Design review of a minibinder against a Bdellovibrionales plasmid maintenance system killer

A binder at this site has to cover a largely helical surface where nonpolar side chains lie among charged and polar ones, and any charge it takes out of water needs a partner. The target is the plasmid maintenance system killer protein from Bdellovibrionales, and the binder is a helical protein of 86 residues. Every structure and binding verdict here comes from computation, not experiment.

Target sequence: MIKDFSNKLASDLYHKGSCKGLPRQYWLRAIHLLEVMDAVESFEELKRQGFPPSVRLHPLAGKRKGEWAIDIHKISGWRITFRFEQSEFVDVKVEDYH

Starting binder: NEEEEEDMVTEEEVREMAKAQARALLLKVRREFREDKEGKKSLREIAEENLERIRGLDMGRSKKSTPFAKLLAALLRKLVEEYLAQ

Computed backbone of the complex, before any changes:
Amino acid sequence: MIKDFSNKLASDLYHKGSCKGLPRQYWLRAIHLLEVMDAVESFEELKRQGFPPSVRLHPLAGKRKGEWAIDIHKISGWRITFRFEQSEFVDVKVEDYH
Amino acid sequence: NEEEEEDMVTEEEVREMAKAQARALLLKVRREFREDKEGKKSLREIAEENLERIRGLDMGRSKKSTPFAKLLAALLRKLVEEYLAQ
Repeated sequence: MIKDFSNKLASDLYHKGSCKGLPRQYWLRAIHLLEVMDAVESFEELKRQGFPPSVRLHPLAGKRKGEWAIDIHKISGWRITFRFEQSEFVDVKVEDYH
Repeated sequence: NEEEEEDMVTEEEVREMAKAQARALLLKVRREFREDKEGKKSLREIAEENLERIRGLDMGRSKKSTPFAKLLAALLRKLVEEYLAQ
């Protein structure tokens, strides 16, 4: 389950189905990934979803250690990042890595 | 053509994403059914409510269900029936 969002882009996508900043062609996939994150009851359930390889769930390193990412669109660098704490996804945000 | 490159998500990837969301939705539906202590809604009714909510998020401005939303609905309904048959 998602506890909170740390940017307006992710929050608007999830609650309104629209946002500013993310190219429109990626909205549908971003919304679906956020909905899956809210629906699962644990991180292990997220890992077991059998996502295609392009979703690429992975931990972040360095200054972002403790955060995880899944790709919205690999080539463009758009992704969802989050932490997992107390059985919930926290600080969920959508960002352009490049 | 550039539009084809922007649609790098294959038909197989679309199907796998719909399967993943359908499985996750079944978990949410089962949780909501378990938490309904008064037993007022069937598992099927809860599933349909979740599909209606997802359609609203998916196509907030659209008047038509997308092919993805239709596939998701079919998959969730199938999973609900399979779960109930166990």

Each variant is made from, and compared with, the best design so far, called the template. Residues belong to the binder unless marked as the target's.

The first variant combines A20H and K28L in helix 2 with F68Y in helix 4. A20 rests against target Q49 and F51, K28 pairs with target D38 and touches target A39, and F68 lies on target H32. The variant is predicted to bind less strongly than the template and has no reliable placement. Crowding at position 20 or the missing lysine charge could be responsible, but the swaps cannot be separated.

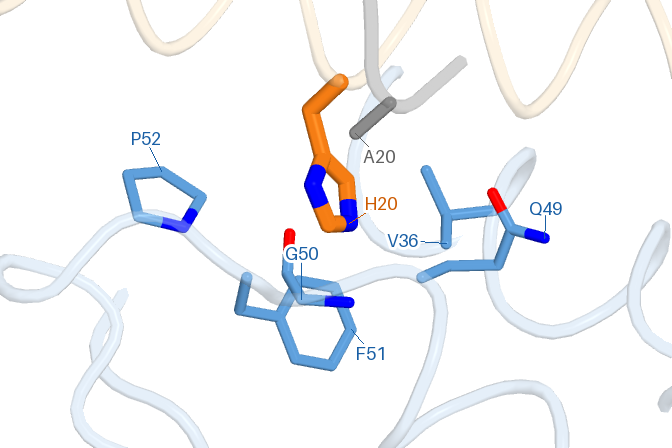
A20H near target Q49, F51 and P52, with the old side chain gray, the new one orange and target residues blue. Here and below, any dashes link polar atoms that lie close in one sampled model; the text goes by what most predictions agree on, which may be fewer bonds.

L25M changes a helix 2 leucine that only grazes target A39. The computed binding call is essentially no change, and the template stays. Methionine grazes the same residue, suggesting that a similarly sized nonpolar chain serves equally well. New contacts from E3 to target I75 and from D7 to target H73 bring no evident benefit.

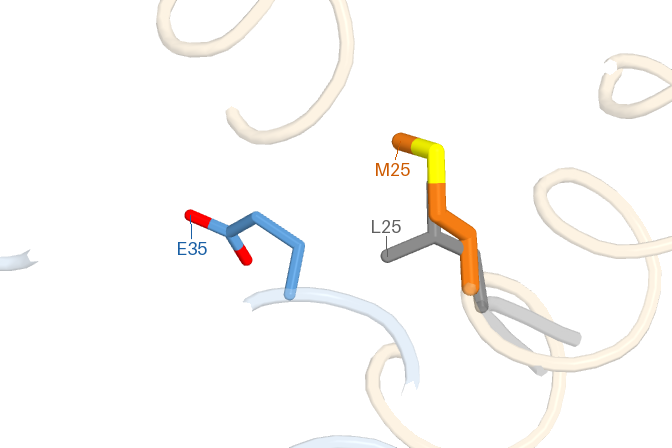
L25M with target E35.

L57K changes a loop leucine, just after helix 3, that leans on target I31. Predicted binding strength grows, and this variant becomes the template. Lysine still touches target I31 and adds contact with target G17, a hydrogen bond to the backbone of target Y14 and a salt bridge to target E35. Its hydrocarbon stem probably stands in for leucine while its charged tip reaches polar partners. Elsewhere, R31 gains a hydrogen bond to the backbone of target D38.

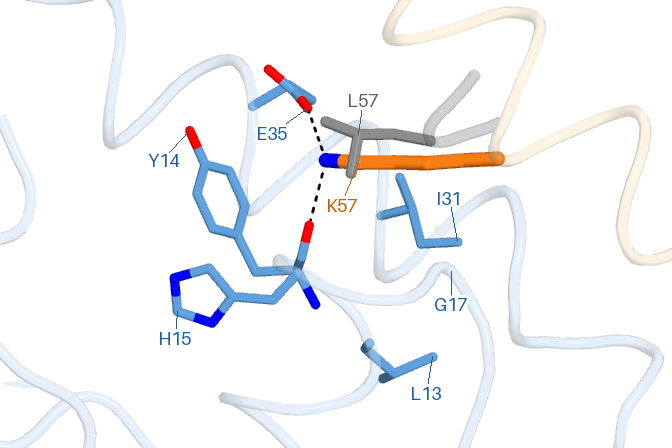
L57K among target Y14, G17, I31 and E35.

I54R replaces a helix 3 isoleucine that sits against target E35. The swap is predicted to be strongly affinity-reducing, and no dependable complex emerges. Although arginine complements glutamate in charge, it may be too long for this space.

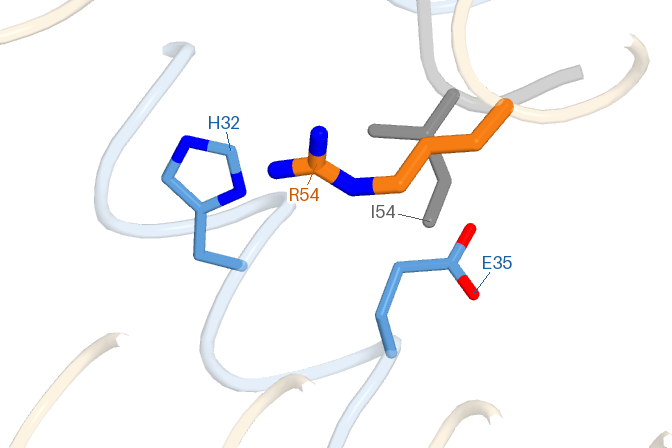
I54R overlaid on the template's pose, with target H32 and E35.

I54V shortens that same isoleucine by one carbon. Modelled affinity goes down. Valine scarcely reaches target E35, while A20 loses target Q49, K57 loses target G17 and F68 picks up target L28. Together with the arginine result, this suggests that isoleucine's particular size and shape matter.

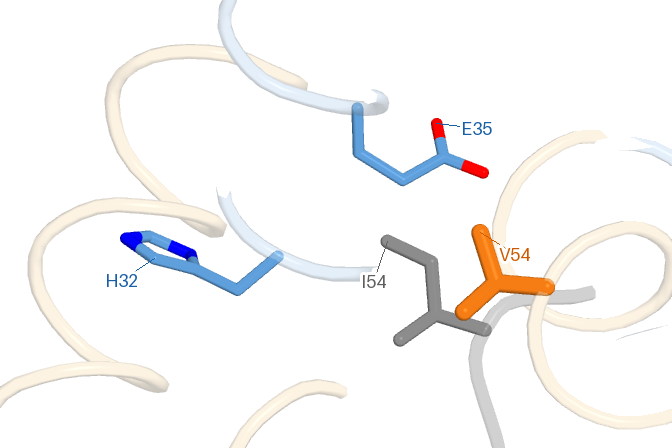
I54V beside target H32 and E35.

R34Q changes a helix 2 arginine that forms a salt bridge with target E41. The variant is expected to bind less strongly than the template, and its position on the target is uncertain. Glutamine is shorter and neutral, so loss of the charge pair is the likely cause.

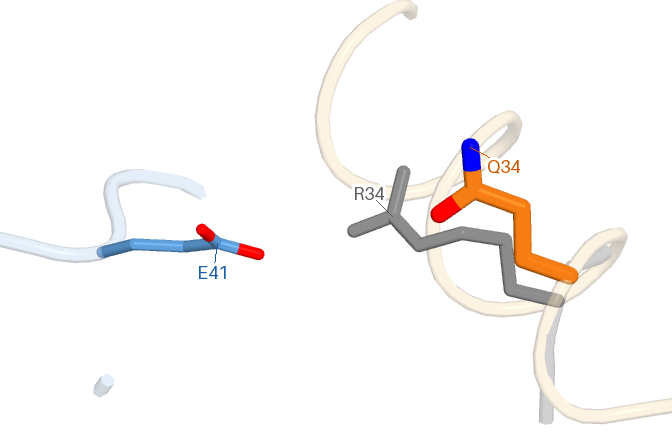
R34Q with target E41.

R31V lies one turn earlier, where arginine touches target M1, hydrogen-bonds to the backbone of target D38 and A39, and pairs with target E41. The computed call is a large loss, without a credible docked arrangement. Valine has no charge or side-chain donors, so it presumably gives up that whole polar network.

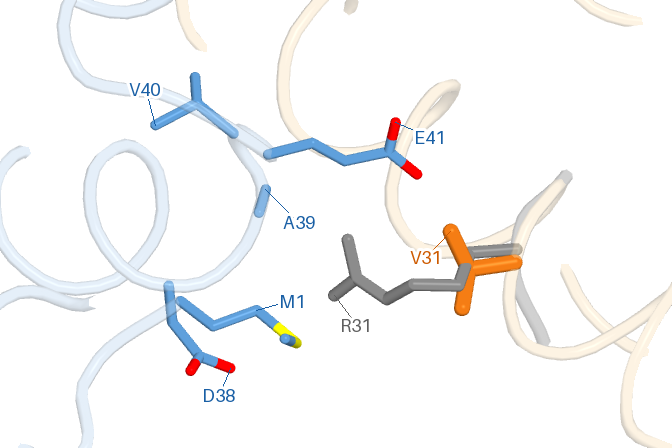
R31V overlaid on the template's pose, with target M1, D38, A39 and E41.

A24M lengthens a helix 2 alanine that rests on target V36. Predicted binding strength shrinks sharply, and the binder cannot be placed with confidence. The two helices probably approach too closely here to admit methionine.

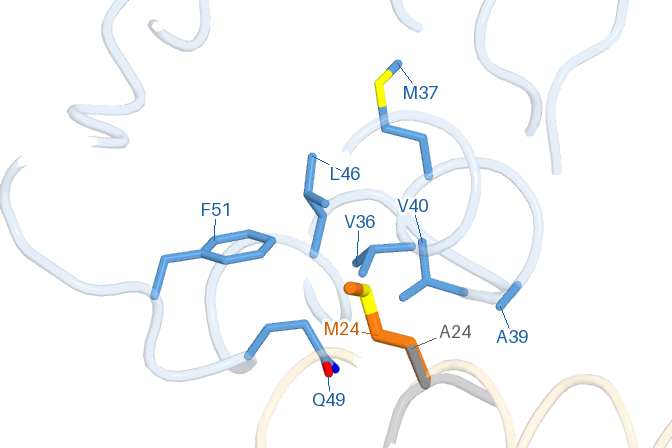
A24M overlaid on the template's pose, with target V36, V40 and Q49.

A24V, L27A and K57Q come together. A24 meets target V36, L27 in helix 2 brushes target A39 and E45, and K57 engages target Y14, G17, I31 and E35. The set is modelled as strongly affinity-reducing, with no trustworthy contacts to inspect. Branching at position 24 and the lost charge at 57 are both plausible causes, though neither is isolated.

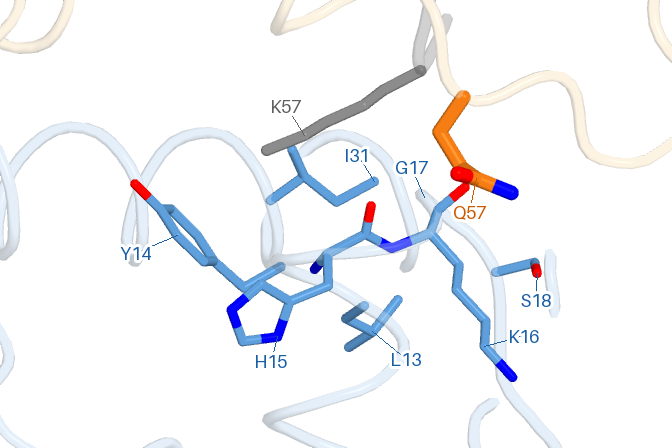
K57Q overlaid on the template's pose, with target Y14, G17 and I31.

L27K puts a charge in place of the leucine that brushes target A39 and E45. Computed affinity drops steeply, leaving the binding geometry unresolved. Such light contacts do not explain the result, and the nearby glutamate is evidently no guarantee that lysine will suit.

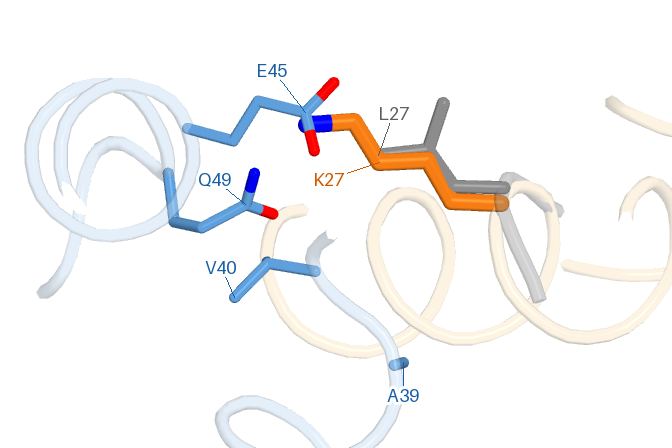
L27K overlaid on the template's pose, with target A39, V40, E45 and Q49.

The next variant carries E6K, R53Q and I54T. E6 in helix 1 skims target I75, while in helix 3 R53 pairs with target E35 and I54 presses against it. The variant is predicted to bind far less strongly than the template and finds no reliable placement. Disturbing both partners of target E35 is a reasonable explanation, consistent with I54V, but E6K may contribute.

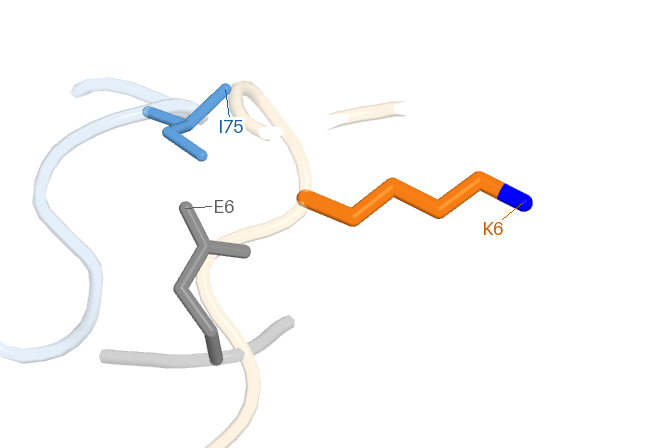
E6K overlaid on the template's pose, with target I75.

A24E brings an acid to the alanine position facing target V36. The modelled binding call is a large loss, and the complex is poorly defined. Glutamate would push both bulk and charge against a nonpolar side chain. Lack of room is the simplest reading that also covers methionine and the variant containing valine.

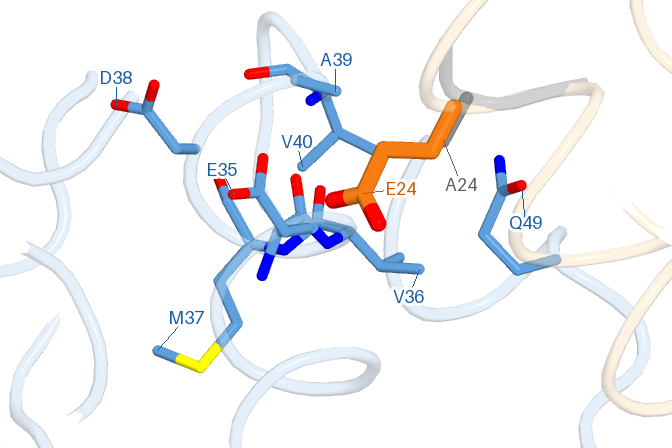
A24E overlaid on the template's pose, with target E35, V36 and A39.

D7N, K28M and R34V each remove a charge. Loop residue D7 lightly touches target K74 and I75, while K28 and R34 pair with target D38 and E41 respectively. Expected binding strength shrinks greatly, with no convincing bound structure. Losing both salt bridges probably matters, in keeping with R34Q, although each swap's share is unknown.

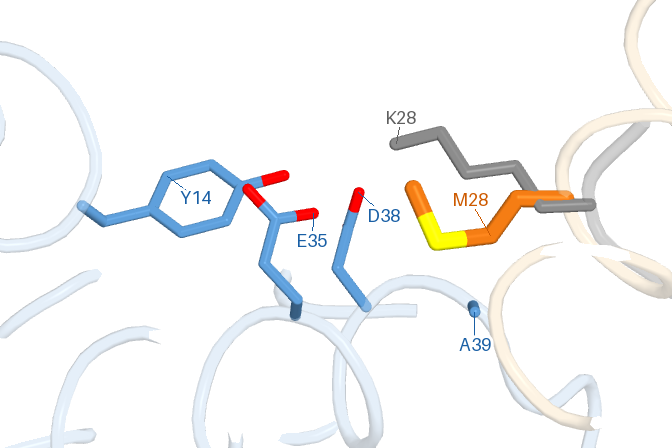
K28M overlaid on the template's pose, with target E35, D38 and A39.

L25W places a large ring where leucine grazes target A39. The prediction marks it as strongly affinity-reducing and gives no secure placement. That marginal contact explains little. Since methionine is tolerated, the rigid indole may be too bulky for the interface or for the binder's own packing.

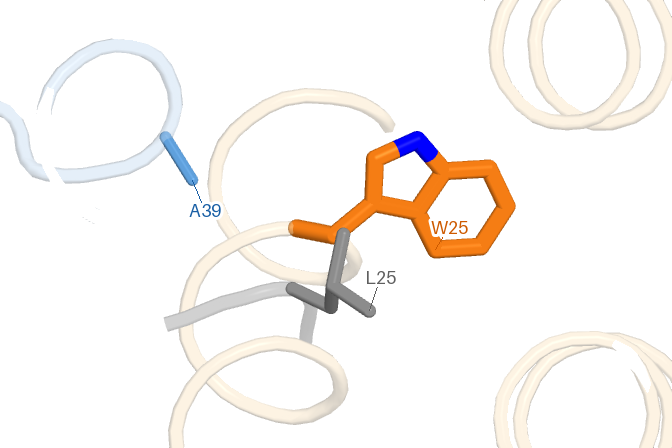
L25W beside target A39.

R31W, K57I and R61E replace three basic residues. R31 holds target M1, D38, A39 and E41, K57 reaches target Y14, G17, I31 and E35, and loop residue R61 has no consistent partner. Predicted affinity is far down, and the new contacts cannot be established. Stripping positive charge from positions facing target acids is a likely cause, but no single swap can take the blame.

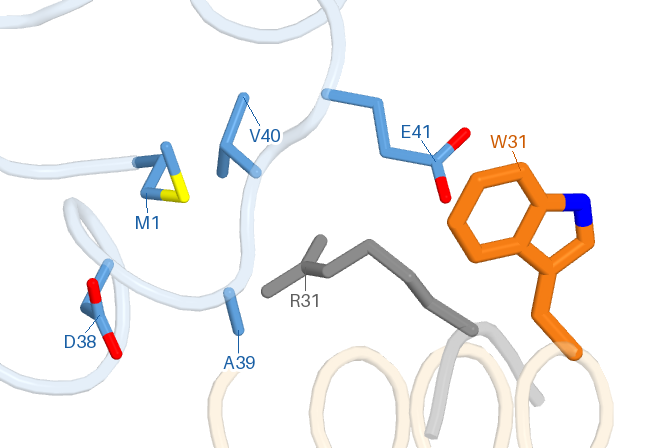
R31W among target M1, D38, A39 and E41.

E6G, M8I and A20T are made together. E6 skims target I75, loop residue M8 has no lasting target contact, and A20 rests on target Q49 and F51. The variant is predicted to bind far more strongly, and all three swaps enter the template. I8 nestles against target Q25, Y26, R29 and H73, T20 keeps alanine's partners and adds target H32, and G6 just reaches target Q25.

Nearby, M17 trades target L33 for target L28 and H32, Q21 gains target E35, and E13 and E16 stop resting on target P52. Isoleucine covering a new patch with aromatic side chains is an attractive explanation, perhaps helped by glycine's flexibility. Threonine's added contact could also matter, so the credit belongs to the set.

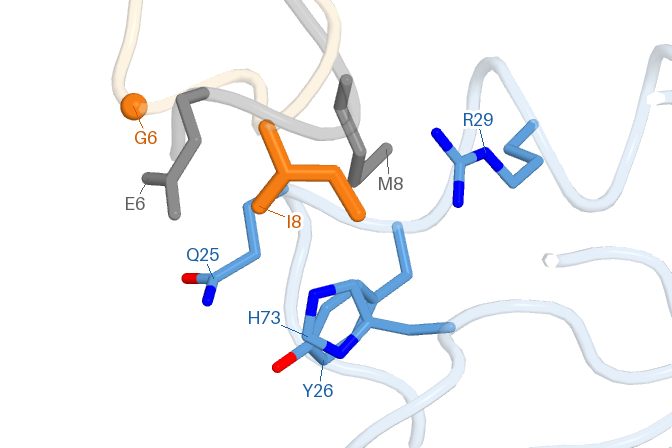
M8I and E6G with target Q25, Y26, R29 and H73, the old binder overlaid on the new pose.

R31W is now made alone, at the arginine that touches target M1, bonds to the backbone of target D38 and A39, and pairs with target E41. The computed call is a large loss, with no dependable docking. Tryptophan's broad surface apparently cannot replace a charged group that donates hydrogen bonds in several directions.

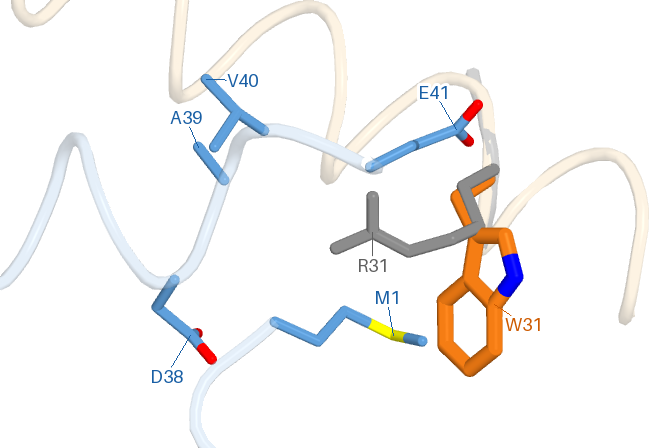
R31W overlaid on the template's pose, with target M1, D38, A39 and E41.

R31Q offers those same target partners a neutral amide. Modelled binding strength shrinks sharply, and placement is again uncertain. With valine, tryptophan and glutamine all faring badly, the position seems to need arginine's combination of reach, charge and hydrogen bonding.

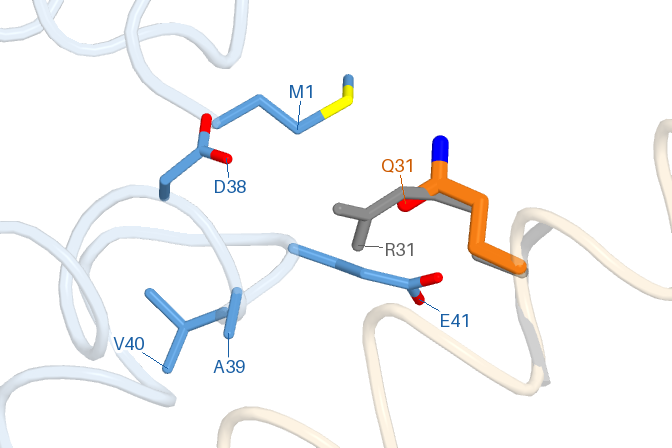
R31Q overlaid on the template's pose, with target M1, D38, A39 and E41.

G56K changes a helix 3 glycine with no regular target contact. The swap is predicted to be affinity-enhancing and is kept. Lysine also has no settled partner, while R61 moves near the like-charged target R24 and T20 loses target F51, so the contacts do not explain the gain. One possibility is that replacing glycine steadies the helix.

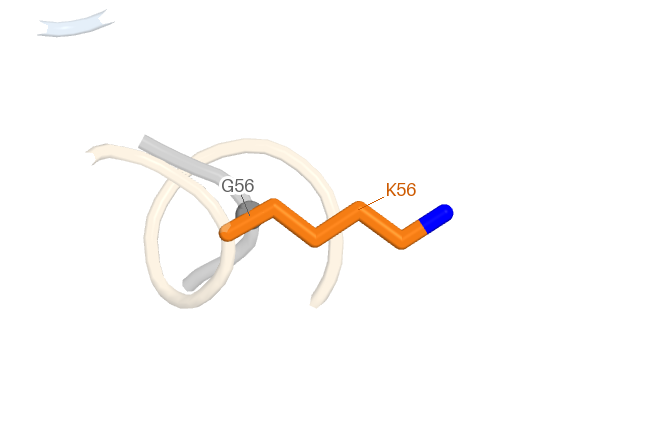
G56K, with no target residue close enough to draw.

The best design overall carries E6G, M8I, A20T, G56K and L57K. It is predicted to bind far more strongly than the starting binder, and its interface is modelled with confidence.

Final binder: NEEEEGDIVTEEEVREMAKTQARALLLKVRREFREDKEGKKSLREIAEENLERIRKKDMGRSKKSTPFAKLLAALLRKLVEEYLAQ

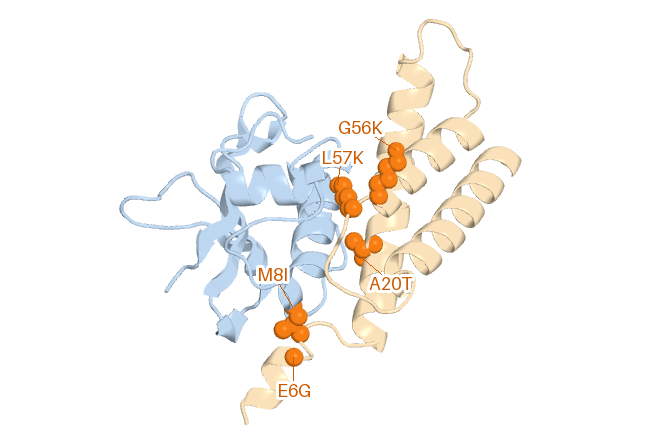
The whole final complex, with the target pale blue, the binder pale orange and side chains that differ from the start as orange spheres.

The predictions favor a binder that meets this target's acids with long, positively charged side chains: R31 and R34 at target E41, K28 at target D38, and R53 and K57 at target E35. R31 and K57 also bond to the target backbone. Single swaps support the choices at 31, 34 and 57, whereas the case for 28 and 53 rests on contacts and combined swaps.

Between those charges, the predictions favor close fit, with a small alanine at 24 against target V36 and isoleucine at 54 against target E35. M17, T20 and Q21 surround target H32, and M59 covers target L28 and I31. Nonpolar I8 on target Q25, Y26 and H73 is favored in company with G6 and T20, and lysine is preferred to glycine at 56. The changes they disfavor are neutral residues at 31 or 34, larger ones at 24, valine or arginine at 54, a bulky ring at 25 and lysine at 27.